# Designing a minibinder for a glyoxalase-family protein

The target is a glyoxalase/bleomycin resistance protein/dioxygenase from Candidatus Shapirobacteria: MILLKIYTDSPKKTIDFYQKVFGWEINKWHGPGDTWLIKDKTSYLGALTKPDTQTKNYSDLNFSSTIVVDNYDLVLKKIISSGGHETSPKNEIPGVGIIGKFVDSQGTIFGLVQSA

The starting binder has 89 residues: SEEEDEEYVEYLLNAVFALIQAKGGENVSVKEIAKIIINAGKYYRFSLKLIRRLIRKVLKLMKENKLLSEKKLKELEKELEKMVKELEQ

Backbone model:
Amino acid sequence: MILLKIYTDSPKKTIDFYQKVFGWEINKWHGPGDTWLIKDKTSYLGALTKPDTQTKNYSDLNFSSTIVVDNYDLVLKKIISSGGHETSPKNEIPGVGIIGKFVDSQGTIFGLVQSA
Amino acid sequence: SEEEDEEYVEYLLNAVFALIQAKGGENVSVKEIAKIIINAGKYYRFSLKLIRRLIRKVLKLMKENKLLSEKKLKELEKELEKMVKELEQ
């Protein structure tokens, strides 16, 4: 299972975005470093990390995570109201579902998919 | 351009894999998985070269994450090759 990996220079603002949009539990991991664990109900989804060094290659740190949702239009509204925006139009693909690309409130790219 | 093509391949890879993983892998027929991959590429009017690239990347991720048994992965590879050959006609 591929786990979500979210890298951010602004963890508090990024956590607020994903909690408001997806309702995830995002809690500080108590080991070394600046890492938070991401859960949805009982499921571990991945981690959010503030890197301790500057990097110019954000694509290597922030894979274009794609999040599966039950209601694309509802999540779209939550994204916009939480300071994110669309970077592609909504694409309804026969036999696949609905796919779109977004940025979060801090500029990190992610995707949404709703199953057909 | 090659940069745009790679960006779309990665975008579709992430979406297709997330969807297949969410459906449970072994609970989805080989034909349904193959249709998801092929229809995503066709929707974006991928060339056969790009469809083959998308296929390779999806299969690599499925193997690395053990999403399917080796038997079901081989069946998927066979179904995908069949569907790609049909597109070549």

The target site offers hydrophobic strand residues (Val68, Ile93, Val96, Ile99, Val113), polar Asn91 and Lys101, and an N-terminal loop carrying Ile2. The binder meets it with helix 1 (including positions 7–23), helix 2 (36–44) and helix 3 (61–65). Below, residues belong to the binder unless marked as the target's.

Every structure and binding outcome here is computed, not measured.

## Trial 1: Lys15, Phe19, Ile61

Problem: What comes of lysine in place of Ala15, phenylalanine in place of Leu19 and isoleucine in place of Leu61?

Solution: The modelled interaction gets far weaker, with no reliable placement of the binder. Ala15 originally rests on target Ile99, and Leu19 on target Val96 and Ser115, so added charge or bulk may fit poorly.

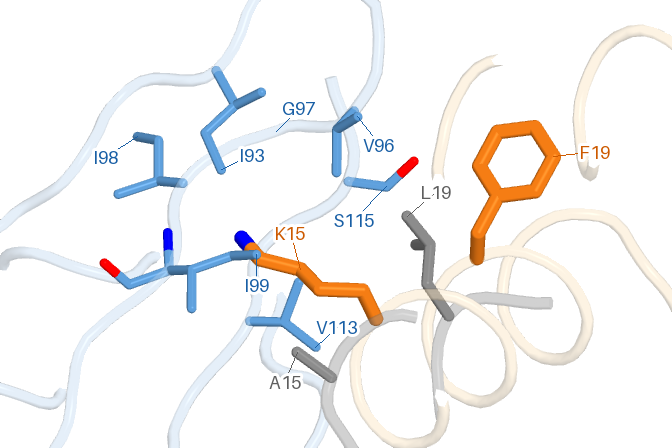
Phe19 and Lys15 overlaid on the earlier pose near target Val96 and Ile99, with old side chains gray, new ones orange and target residues blue. Throughout, dashed lines are the polar contacts of just the one model drawn; only those that persist from model to model count as bonds in the text.

## Trial 2: Trp11, Phe15, Val39

Problem: What about tryptophan in place of Tyr11, phenylalanine in place of Ala15 and valine in place of Asn39?

Solution: These swaps are expected to hurt badly, and the pose becomes uncertain. Crowding may contribute, as may removing the side chains that hydrogen-bond to the target backbone at Gly100 and Pro94.

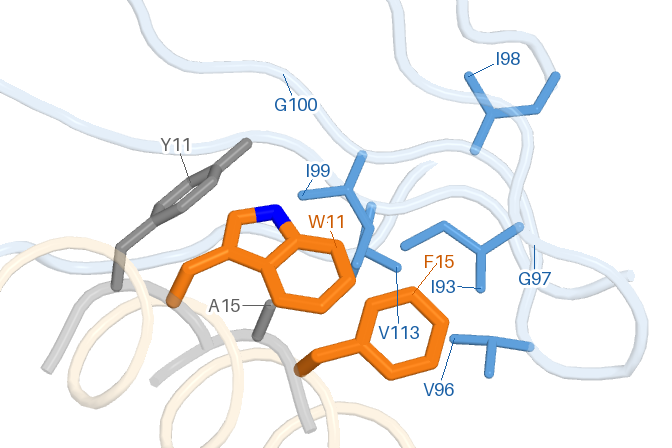
Trp11 and Phe15 overlaid on the earlier pose near target Ile99 and Gly100.

## Trial 3: Trp11, Tyr14

Problem: How does helix 1 take tryptophan in place of Tyr11 and tyrosine in place of Asn14?

Solution: The predicted effect is strongly negative. Trp11 still covers target residues 99–101 but lacks tyrosine's hydrogen bond to target Gly100. Tyr14 reaches target Phe63, apparently without compensating.

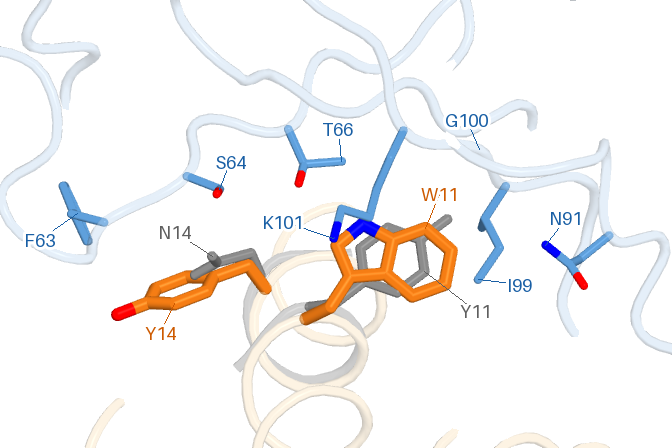
Trp11 and Tyr14 with target Phe63 and Gly100.

## Trial 4: Phe19, Gln23, Met40

Problem: What follows from phenylalanine in place of Leu19, glutamine in place of Lys23 and methionine in place of Ala40?

Solution: The set is predicted to diminish binding sharply, and no dependable pose emerges. Leu19 and Ala40 both lie near target Val96, where larger replacements may collide.

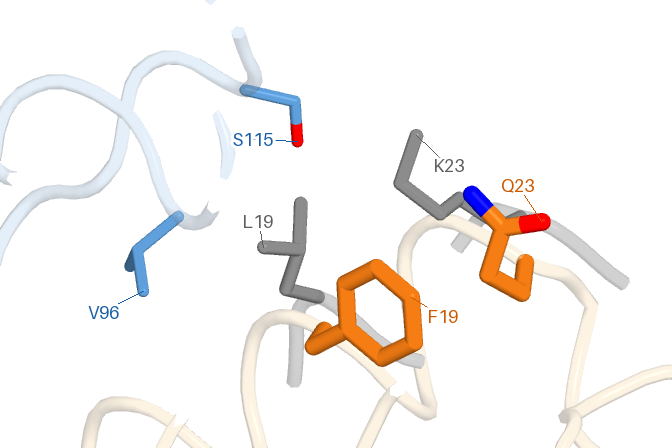
Phe19 and Gln23 with target Val96 and Ser115.

## Trial 5: Gly7, Leu17, Gln40

Problem: What happens with glycine in place of Glu7, leucine in place of Phe17 and glutamine in place of Ala40?

Solution: The modelled interaction gets much weaker, its geometry unresolved. Glycine cannot form Glu7's salt bridge to target Lys101 and may loosen the helix, while leucine may cover target Ile2 less well.

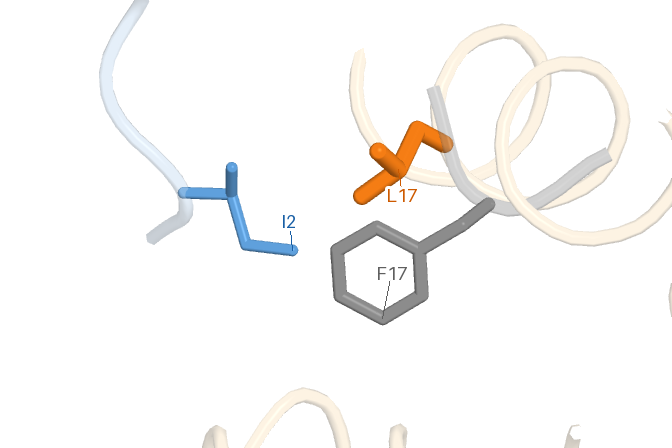
Leu17 overlaid on the earlier pose beside target Ile2.

## Trial 6: Gln7, Trp11, Val19

Problem: How do glutamine in place of Glu7, tryptophan in place of Tyr11 and valine in place of Leu19 fare?

Solution: They are expected to hurt. Val19 keeps contact with target Val96, but the salt bridge to target Lys101 and the hydrogen bond to target Gly100 disappear. The starting design remains the best design so far.

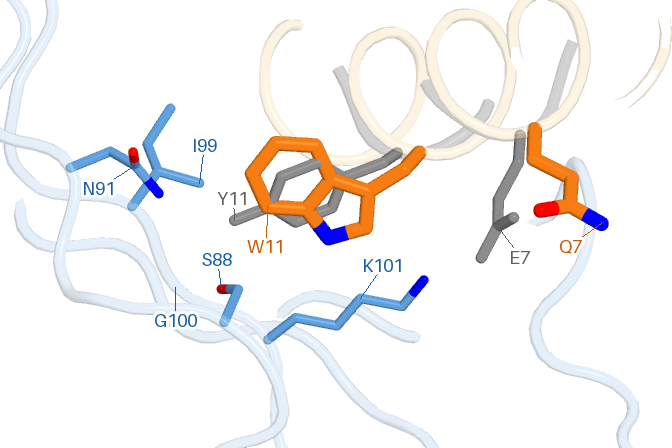
Trp11 and Gln7 with target Gly100 and Lys101.

## Trial 7: Lys21, Met36, Gln42

Problem: What comes of lysine in place of Gln21, methionine in place of Ile36 and glutamine in place of Lys42?

Solution: The modelled interaction gets stronger, and all three swaps carry forward. Lys21 keeps the hydrogen bond to target Ile2's backbone but leaves target Met1. Met36 rests on target Val96 as isoleucine does, and position 42 has no lasting contact. These contacts do not explain the gain.

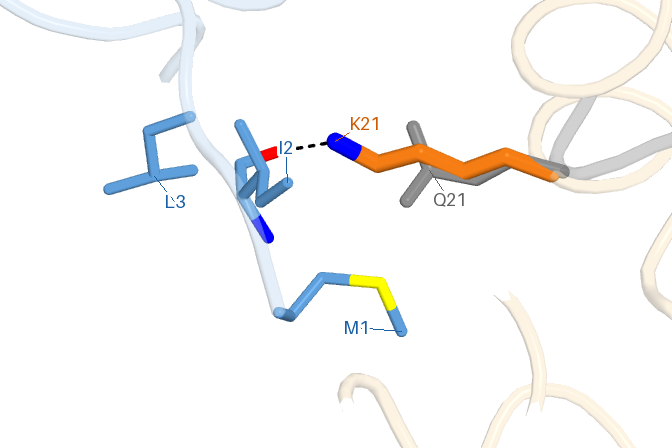
Lys21 with target Met1 and Ile2.

## Trial 8: Asp7, Glu11, Arg21

Problem: What about aspartate in place of Glu7, glutamate in place of Tyr11 and arginine in place of Lys21?

Solution: The predicted effect is roughly neutral, and the swaps are not kept. The salt bridge and the bond to target Gly100 vanish. New packing, by Arg21 on target Ile2 and Tyr44 on target Asn91 and Ile93, may offset them.

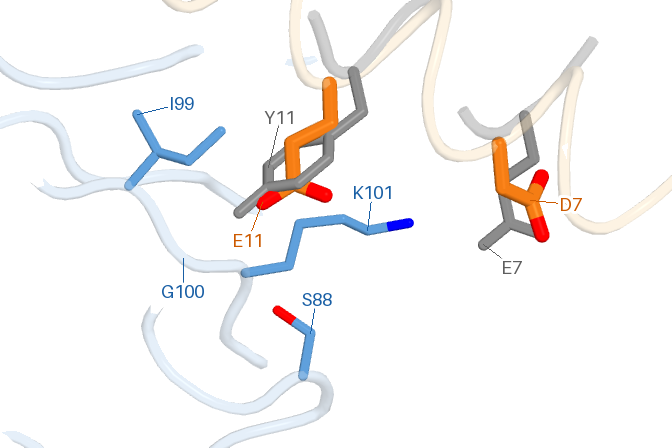
Glu11 and Asp7 with target Ile99 and Lys101.

## Trial 9: Leu7, Arg23, Ile43

Problem: What follows from leucine in place of Glu7, arginine in place of Lys23 and isoleucine in place of Tyr43?

Solution: This is expected to hurt greatly, leaving no trustworthy pose. Tyr43 hydrogen-bonds to target Asn91 and lies against target Ile93. Isoleucine lacks both ring and hydroxyl, a plausible cause.

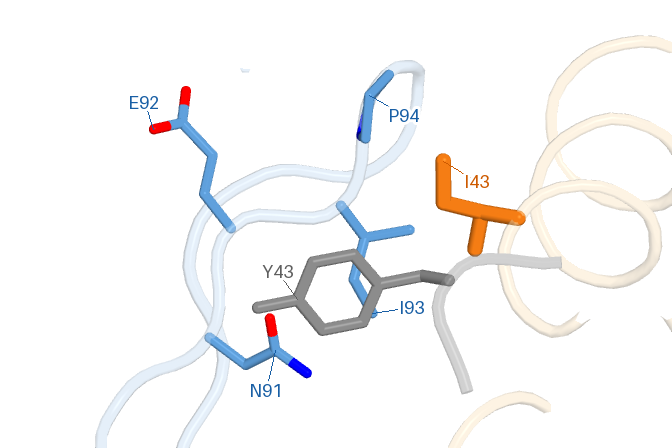
Ile43 with target Asn91 and Ile93.

## Trial 10: Phe19, Leu22, Thr65

Problem: How do phenylalanine in place of Leu19, leucine in place of Ala22 and threonine in place of Asn65 fare?

Solution: They are predicted to diminish binding severely, and the binder finds no clear position. Leu19 and Ala22 both touch target Val68, so enlarging them may overfill that space.

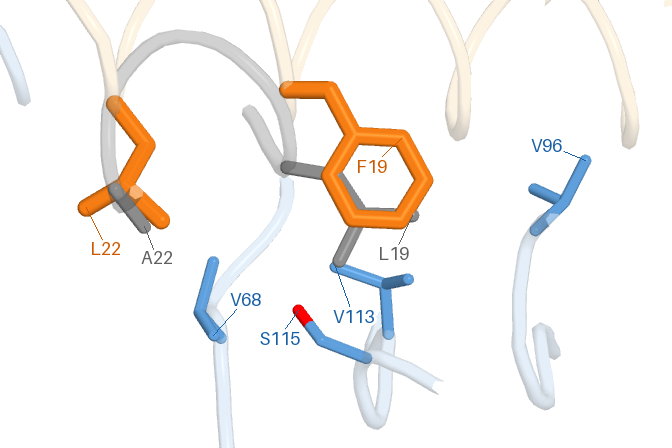
Phe19 and Leu22 with target Val68 and Val96.

## Trial 11: Val11, Trp40, Trp65

Problem: What happens with valine in place of Tyr11 and tryptophan in place of both Ala40 and Asn65?

Solution: The predicted effect is strongly negative, with placement uncertain. Tryptophan may be too large where Ala40 grazes target Ile93 and Val96, or where Asn65 bonds to target Ile2's backbone.

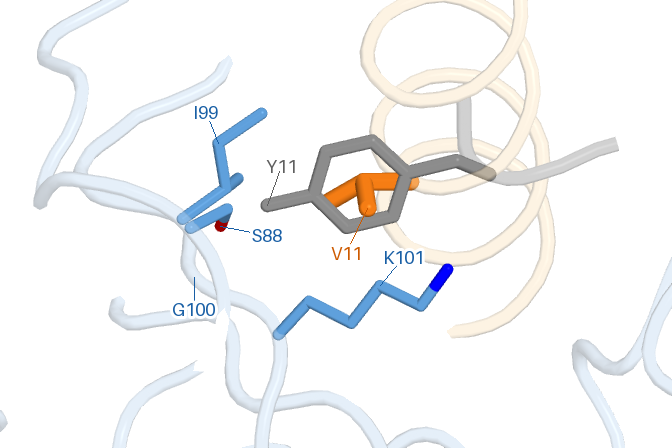
Val11 with target Ile99 and Gly100.

## Trial 12: Trp11, Val67

Problem: What about tryptophan in place of Tyr11 and, in a loop, valine in place of Leu67?

Solution: The modelled interaction gets weaker. Trp11 leaves target Ile99 and Gly100 for target Gly111, and Tyr44 loses its bond to target Asn91. Position 67 makes no stable contact, so tryptophan is the likelier cause.

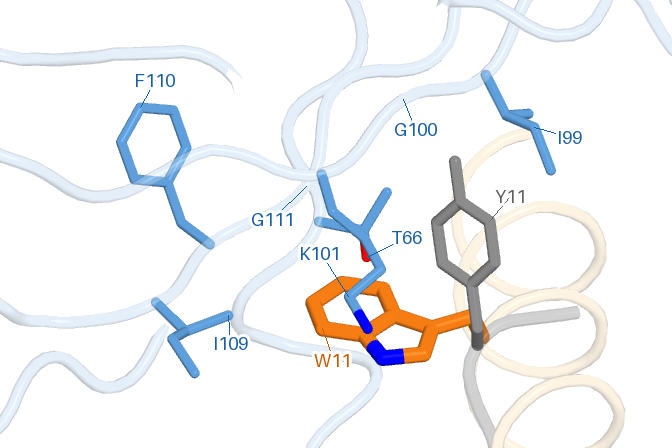
Trp11 with target Lys101 and Gly111.

## Trial 13: Gln21, Arg25, Lys65

Problem: What comes of glutamine in place of Lys21, arginine in place of Gly25 and lysine in place of Asn65?

Solution: The combination is expected to hurt. Gln21 adds packing, but Lys65 gives up asparagine's hold on target Ile2 and only brushes target Met1, which may outweigh it. Arg25, in a loop, finds no regular partner.

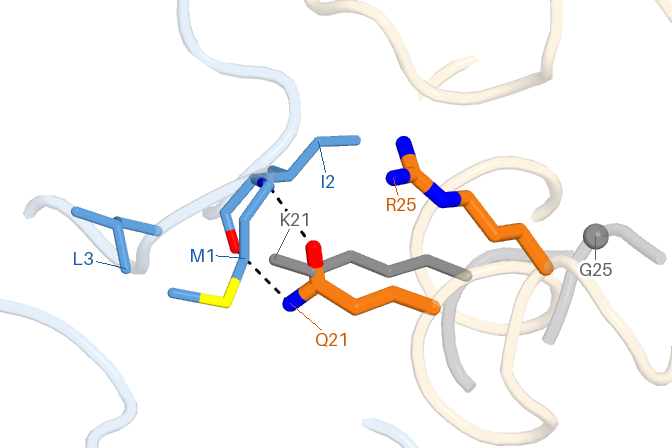
Gln21 and Arg25 with target Met1 and Ile2.

## Trial 14: Ala19, Thr21, Ile67

Problem: How do alanine in place of Leu19, threonine in place of Lys21 and isoleucine in place of Leu67 fare?

Solution: Predicted binding is about unchanged, and the swaps are dropped. Ala19 touches only target Val96, and Thr21 releases target Ile2. New contacts, including Asn14's bond to target Phe63's backbone, may compensate.

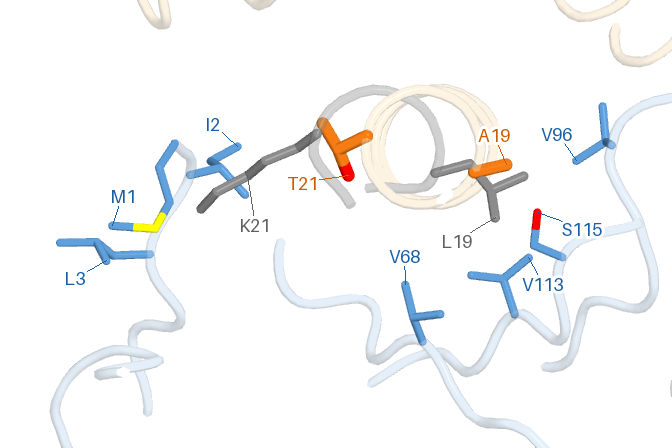
Ala19 and Thr21 with target Val96 and Ile2.

## Trial 15: Lys19, Phe44, Phe67

Problem: What follows from lysine in place of Leu19 and phenylalanine in place of both Tyr44 and Leu67?

Solution: The predicted effect is negative. Lys19 trades hydrophobic packing for hydrogen bonds to the target backbone at Val96 and Gln114. Its charge probably suits this valine-rich patch poorly.

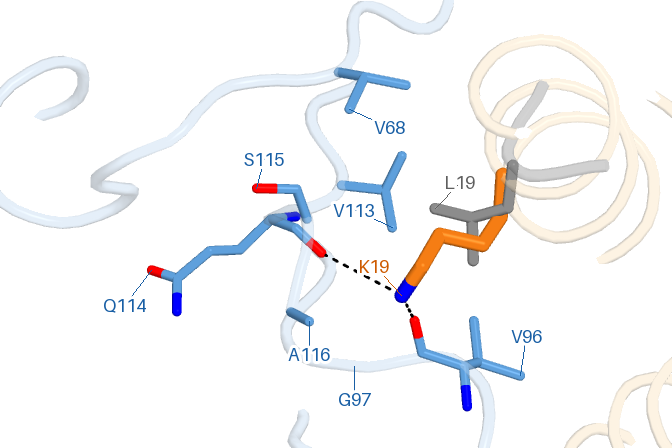
Lys19 with target Val96 and Gln114.

## Trial 16: Leu16, Phe44

Problem: What happens with leucine in place of Val16 and phenylalanine in place of Tyr44?

Solution: The pair is predicted to boost binding and is kept. Phe44 exchanges a hydrogen bond to target Asn91 for packing against target Asn91 and Ile99, while Leu16 newly grazes target Val96. Better hydrophobic coverage may be responsible, though neither swap is tested alone.

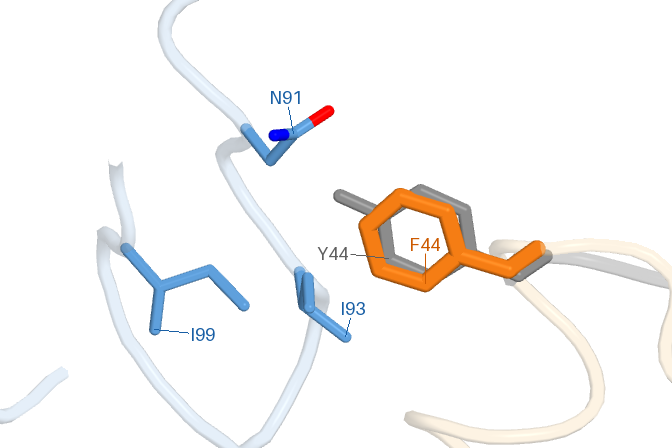
Phe44 with target Asn91, Ile93 and Ile99.

## What this target wants

The best design overall carries Leu16, Lys21, Met36, Gln42 and Phe44, and its modelled interaction is far stronger than the starting design's: SEEEDEEYVEYLLNALFALIKAKGGENVSVKEIAKMIINAGQYFRFSLKLIRRLIRKVLKLMKENKLLSEKKLKELEKELEKMVKELEQ

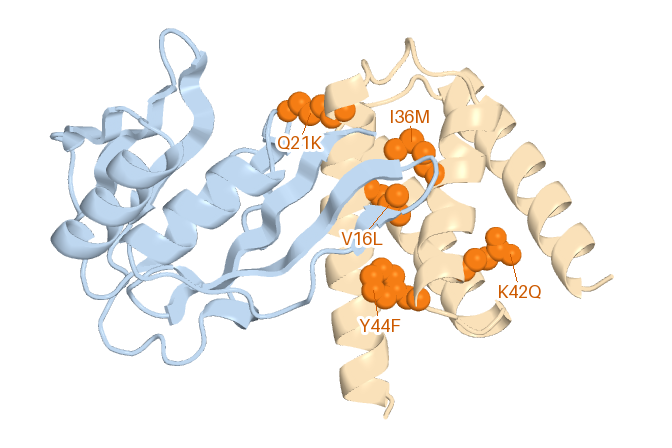
The final complex, with the target pale blue, the binder pale orange and changed side chains as orange spheres.

The predictions favor a closely fitting hydrophobic face on helix 1: small Ala15, Ala18 and Ala22, aliphatic Leu19 among the target's valines, and Phe17 on target Ile2. Glu7 and Tyr11 add polar contacts, although one variant loses these without a net predicted cost.

On helix 2, they favor Met36 against target Val96, Asn39 bonding to the target backbone, and aromatic rings at 43 and 44, with no hydroxyl needed at 44. On helix 3, hydrophobic Leu61 and hydrogen-bonding Asn65 hold target Ile2.

They disfavor tryptophan at 11, phenylalanine or lysine at 19, larger residues at 15, 22 and 40, and replacing Tyr43 or Asn65. Every trial combines swaps, so each of these preferences is an inference.